# Designing a minibinder against a Mycolicibacter tail assembly chaperone

A phenylalanine on a helix of the target, a tail assembly chaperone from Mycolicibacter, lay within reach of both helices of the 66-residue starting binder, with leucines and aspartates around it. Every structure and effect described here was computed, and none was confirmed by experiment.

Target sequence: MSDDVTVDRPEFGNYPAGTEVFSAKFDAEDFLDPEFNDGREYPDGAIISIKRGKPIPQAWIIRHAGMDYDLRLKLYLKIFADDDALMAIFDLNDEAYKEFFDAWDEDGGVTPGKSPRSTKPSKRKKRR

Starting binder: VSPEDLAILRSFRRFLRRAERRVRRLEARGSPNFPIYQRRFEAFKAAFEEFLESLKLSEEEFERLQ

Folding the sequences together gives this model.
Amino acid sequence: MSDDVTVDRPEFGNYPAGTEVFSAKFDAEDFLDPEFNDGREYPDGAIISIKRGKPIPQAWIIRHAGMDYDLRLKLYLKIFADDDALMAIFDLNDEAYKEFFDAWDEDGGVTPGKSPRSTKPSKRKKRR
Amino acid sequence: VSPEDLAILRSFRRFLRRAERRVRRLEARGSPNFPIYQRRFEAFKAAFEEFLESLKLSEEEFERLQ
């Protein structure tokens, strides 16, 4: 395995052609200090991609109805991200880590049956 | 428990073992990044445990299915 190799690619997350993905872009300063990060380095313009979920199965919605929201995020992130993307997310500093999850949530995150927000006008607050 | 659920559990545990090794390596080196990685590892571990519970499996039962 190559998990001790210095990462020099600009894109993290590899999925079959045609797979819909959510992507977020970061610069090197958004990652934990490489001197203290087990030798991993990230370039400016690094892109971390995860699969946009298929609609989450109805049986999973029912099974996880009582699951804590933050735990559900981690479960689905593990399902939708390859290991390369997950390790890059683990290497983000605290501010960028929160920004990744916030952006993913804006995109639709783990909301059951929700389409990506890019298909809806959302420039205003959602109506009350 | 479906074969798909077991595959997800297997993949999740493989990731957790890998993440734990890294956390332990950072701890051994005295890395200032250790507490950050440990916190993130513990969050994913908790999600794994909740997933097992949702399938009505203990870790012991999961190990027997391997």

That phenylalanine was target F90. All mutations were in the binder, and each round was compared with the reference, meaning the best design up to that point.

## The central patch and the R63 edge

Round 1 tried F44W/A47I in helix 2, and computationally this binder bound less well than the reference. W44 kept the phenylalanine's contacts with target K74, L77, L86 and F90 and added a hydrogen bond to Y97, while I47 reached target L75. The added contacts did not explain the loss, though the extra bulk may have fitted poorly.

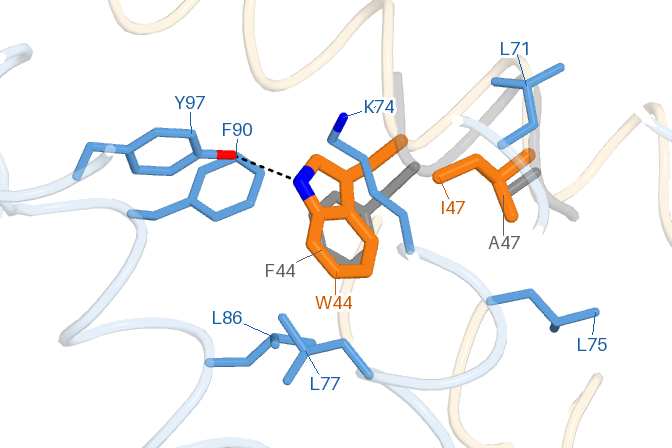
F44W/A47I near target L71, L75, F90 and Y97, with old side chains gray, new ones orange and target residues blue. Only one of the repeated predictions is pictured each time, with dashes for its possible hydrogen bonds; some don't hold up in repeat predictions, and the text doesn't count them.

Round 2 made S54R, and per the model, binding stayed about level. The serine, late in helix 2, had only grazed target R63 and H64. Arginine rested against target G66 but found no salt-bridge partner, and it was not kept.

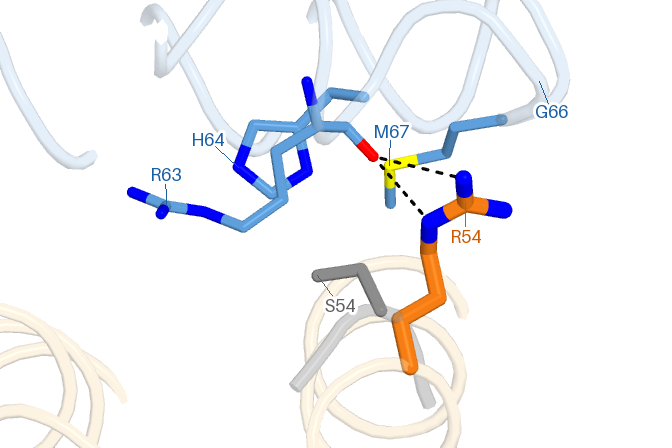
S54R beside target R63, H64, G66 and M67.

In round 3, the F12W/P32A/Y37L/F44P variant's affinity was estimated to be far below the reference's. W12 in helix 1 and A32 in the loop kept their partners. In helix 2, L37 lost the tyrosine's hydrogen bonds to target N37 and D91, and P44 touched only target F90. Proline also tends to break helices, which made it a likely but unproven cause.

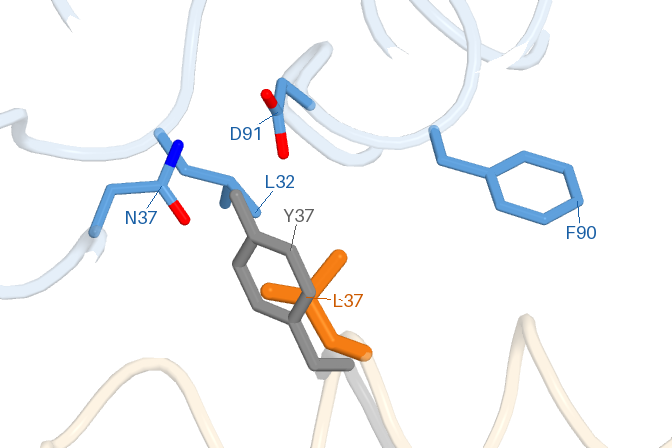
Y37L among target L32, N37, F90 and D91.

A quick pass on D5E in round 4 gave a roughly neutral prediction. Either acid at this early helix 1 position formed a salt bridge with target R63, so the extra length apparently mattered little. D5 stayed.

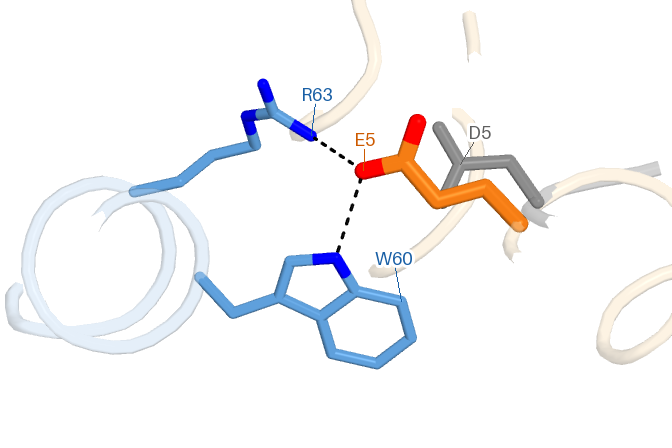
D5E next to target W60 and R63.

Round 5 assessed S54F, which was predicted to bind more strongly than the reference. Where serine had hardly reached the target, the ring lay against R63, H64 and M67, probably covering nonpolar surface that arginine had not used. This became the reference.

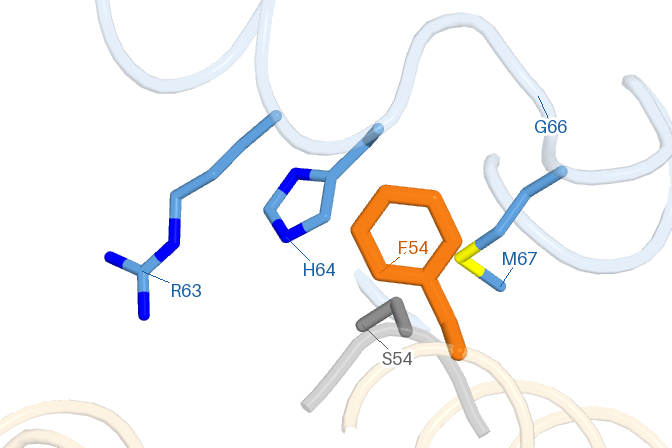
S54F with target R63, H64 and M67.

## Around F90 and along helix 2

Round 6 combined R18F/R40V/E50A/F54Y, and modelled engagement of the target fell sharply. The variant could not be placed reliably, so only the old contacts offered clues. Binder R18 had paired with target D84, and binder E50 had touched target M67 and L71. Binder R40, in helix 2, had formed a salt bridge with target D94 and hydrogen bonds to the backbone of F90 and L92. A valine side chain could do neither, but its share of the loss was not isolated.

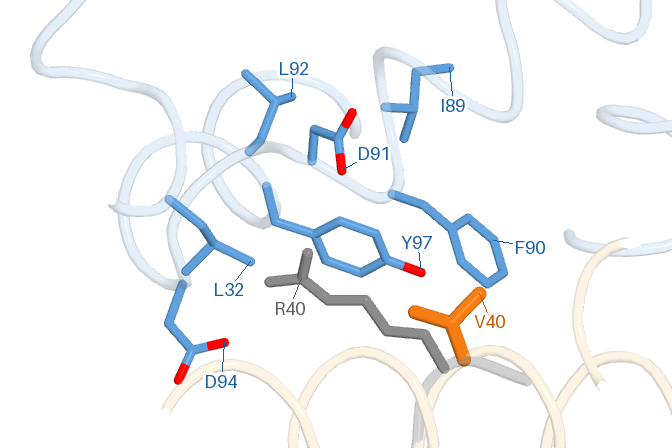
R40V overlaid on the reference pose, near target F90, L92, D94 and Y97.

Round 7 introduced N33V/Y37H/Q38R/F54S, all in helix 2, and computationally the binder compared favorably with the reference. V33 replaced hydrogen bonds with close packing against target L32, F36 and N37. The smaller ring of H37 still met target L32 and F90 and hydrogen-bonded to N37. Position 38 had no lasting target contact before or after.

Because F54S undid an earlier gain, the other mutations together presumably more than repaid it. All four were carried forward.

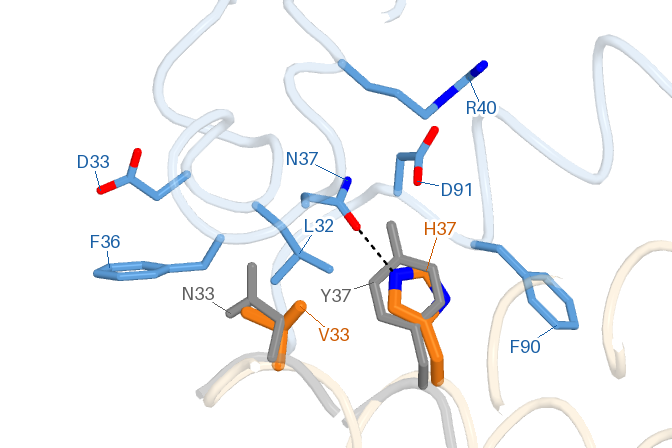
Y37H and N33V with target L32, F36, N37 and F90.

After R25Q/L55E in round 8, modelled binding moved downward. Q25 in helix 1 gave up the arginine's salt bridge to target D38. In helix 2, E55 exchanged the leucine's contact with target R63 for a hydrogen bond to H64. Either loss could have been responsible.

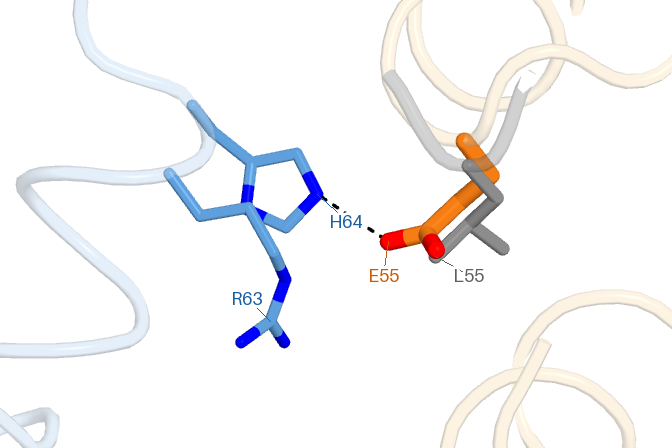
L55E near target R63 and H64.

In round 9, the H37Q variant's estimated affinity was much lower than the reference's. Glutamine still touched target L32 and F90, but its hydrogen bond moved from target N37 to D91, and binder V33 also lost touch with N37. As a single mutation, it suggested that this spot suited a flat ring able to bond to target N37, as both histidine and tyrosine had done.

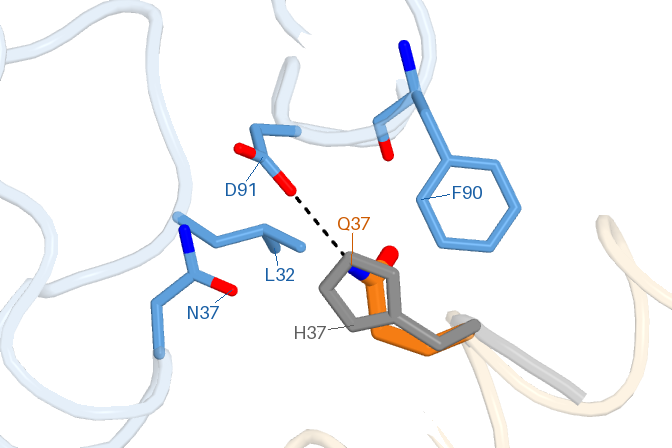
H37Q among target L32, N37, F90 and D91.

Round 10's pass on D5Y/S11Q/V33M/R40F seemed to hurt predicted binding badly, and no dependable arrangement emerged. The mutations removed the charges that had paired with target R63 and D94. They also altered binder S11, which had hydrogen-bonded to target K78, and enlarged binder V33. Lost polar anchors were a plausible cause.

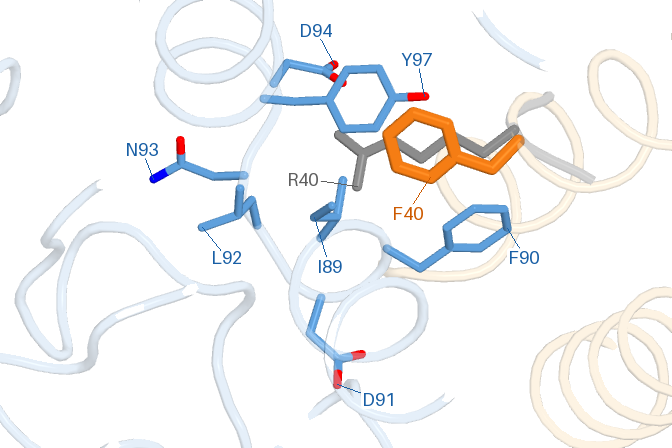
R40F superimposed on the reference pose, with target F90, L92, D94 and Y97.

## The binder loop and its flanking helices

Round 11 assessed S31Y/F51E, which was predicted to bind far less strongly than the reference. In the loop, S31 had hydrogen-bonded to the backbone of target F36, whereas tyrosine engaged target E35, and binder P32 came off F36. In helix 2, E51 gained a salt bridge to target R63 and a hydrogen bond to H64, but put a charge against nonpolar L75. The new polar contacts apparently could not offset the shifted loop, the missing ring, or both.

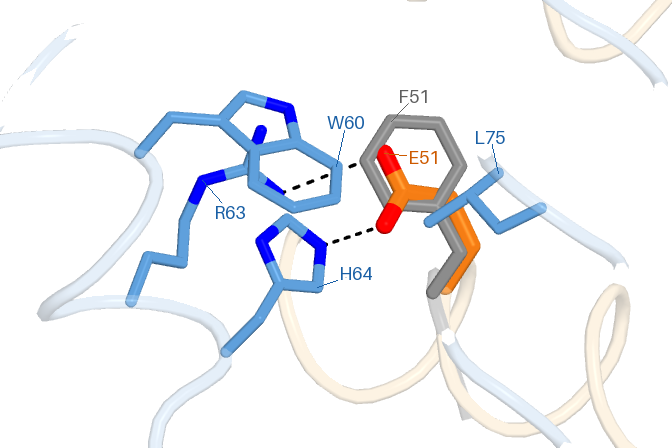
F51E with target W60, R63, H64 and L75.

With P32G in round 12, computed engagement waned steeply. Proline had rested on target F36, while glycine held no steady contact. Binder S31 lost its hydrogen bond too, and binder L26 and F34 met target F36 instead. Proline's rigidity had probably helped hold the loop in shape.

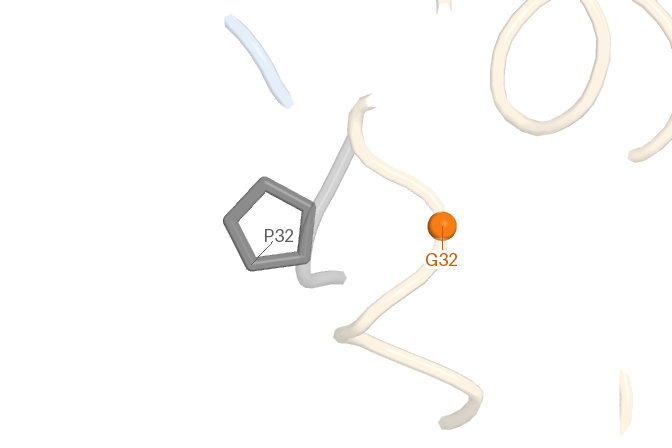
P32G, with the old binder laid onto the new pose and no target residue close enough to draw.

Round 13 tried R22K/A47S, and computationally the binder bound better than the reference. In helix 1, K22 kept the hydrogen bond to target N37 and the salt bridge to D91. It lost the arginine's contacts with target D38 and M87, but no longer sat close to the positive charge of target R40. In helix 2, S47 added hydrogen bonds to the backbone of target L71 and L75 with little extra bulk.

Less repulsion, the new hydrogen bonds or both may have helped. The pair entered the reference together.

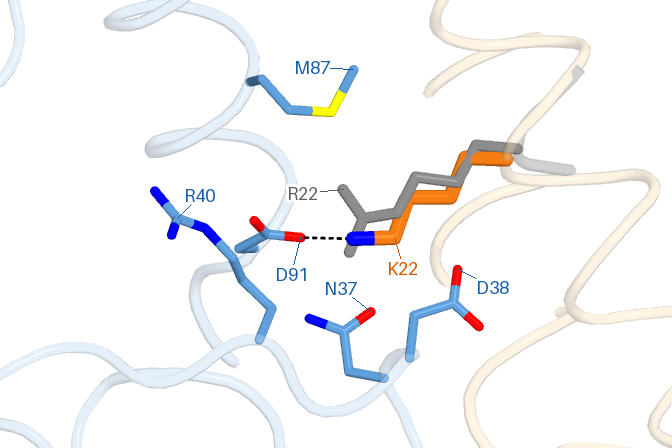
R22K near target N37, D38, R40 and D91.

## The target's F36 loop and the D94 rim

After A19S/L26F/R29Q/A43L in round 14, binding dropped a long way in the model, which gave no trustworthy pose. Binder A19 and L26 in helix 1 and A43 in helix 2 had only skimmed the target, while R29 had paired with target D38. Losing that charge or crowding the interface might have mattered, since light contact need not mean spare room.

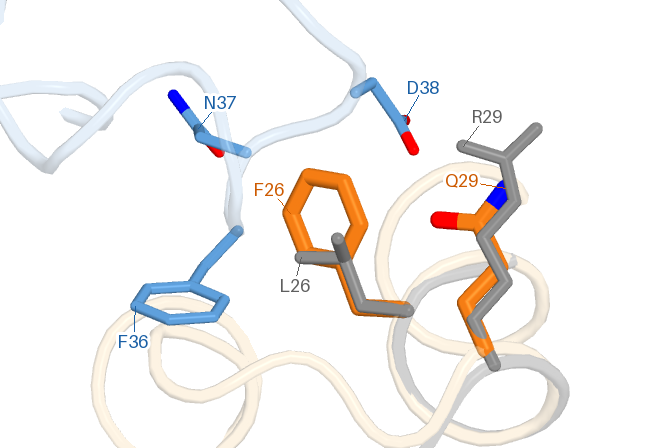
L26F and R29Q overlaid on the reference pose, beside target F36, N37 and D38.

In round 15, the P32Y variant's affinity was estimated to be far lower than the reference's, and its position on the target was uncertain. An aromatic ring might have seemed a natural partner for target F36. Taken with glycine, however, the result pointed to a need for proline's compact shape and constrained backbone.

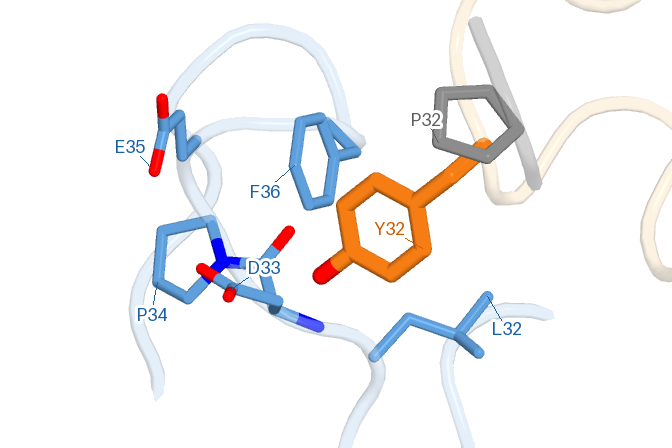
P32Y placed on the reference pose, alongside target L32 through F36.

Round 16's pass on H37R/R40M predicted much weaker binding. R37 left target N37, F90 and D91 and took over the bonds to target L92 and D94 that binder R40 had made. M40 retained only packing against target F90 and Y97. Arginine at 37 apparently could not do the work of both original residues.

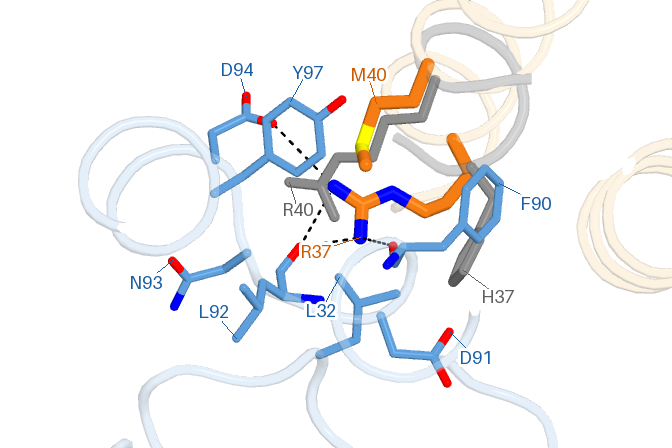
H37R/R40M with target L32, F90, L92, D94 and Y97.

Round 17 assessed L26M, which was predicted to bind less strongly than the reference. Both side chains merely brushed target F36 and N37, so direct contacts explained little. Binder V33 and H37 both lost their hold on target N37, suggesting an indirect shift.

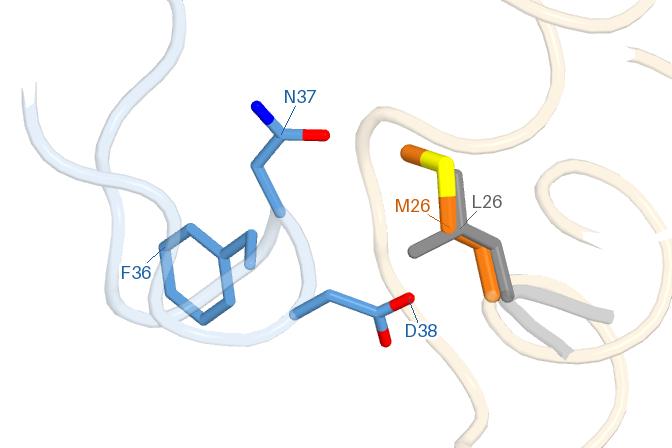
L26M near target F36, N37 and D38.

## The whole interface

The best design came from round 13 and carried R22K/N33V/Y37H/Q38R/A47S. It was predicted to bind far better than the start, with a confidently modelled interface.

Final binder: VSPEDLAILRSFRRFLRRAERKVRRLEARGSPVFPIHRRRFEAFKASFEEFLESLKLSEEEFERLQ

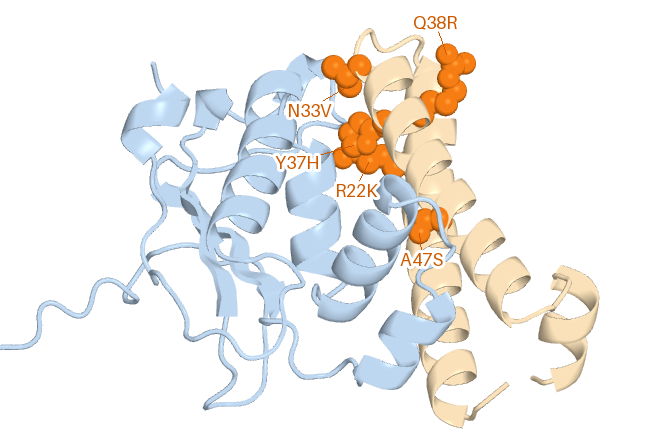
The final complex, with the target pale blue, the binder pale orange and side chains that differ from the start as orange spheres.

The predictions favored a binder with an aromatic core, where F12, F15, F44 and F51 covered the surface around target L75, L86 and F90. Beside it, they favored a hydrogen-bonding ring at binder position 37 for target N37, and arginine at 40 for target D94 and the nearby backbone. Binder S31, P32 and V33 held target F36. Around the edge, the favored design put an acid at 5 against target R63 and basic residues at 18, 22, 25, 29 and 39 against target aspartates. Lysine at 22 and serine at 47 were favored as a pair, and phenylalanine at 54 helped alone but was never retested in the final background.

The predictions argued most directly against glycine or tyrosine at 32, glutamine at 37 and methionine at 26. Less certainly, because those mutations came in groups, they also argued against removing binder R40, dropping the salt bridges to target D38, or putting proline, charge or extra bulk into the core.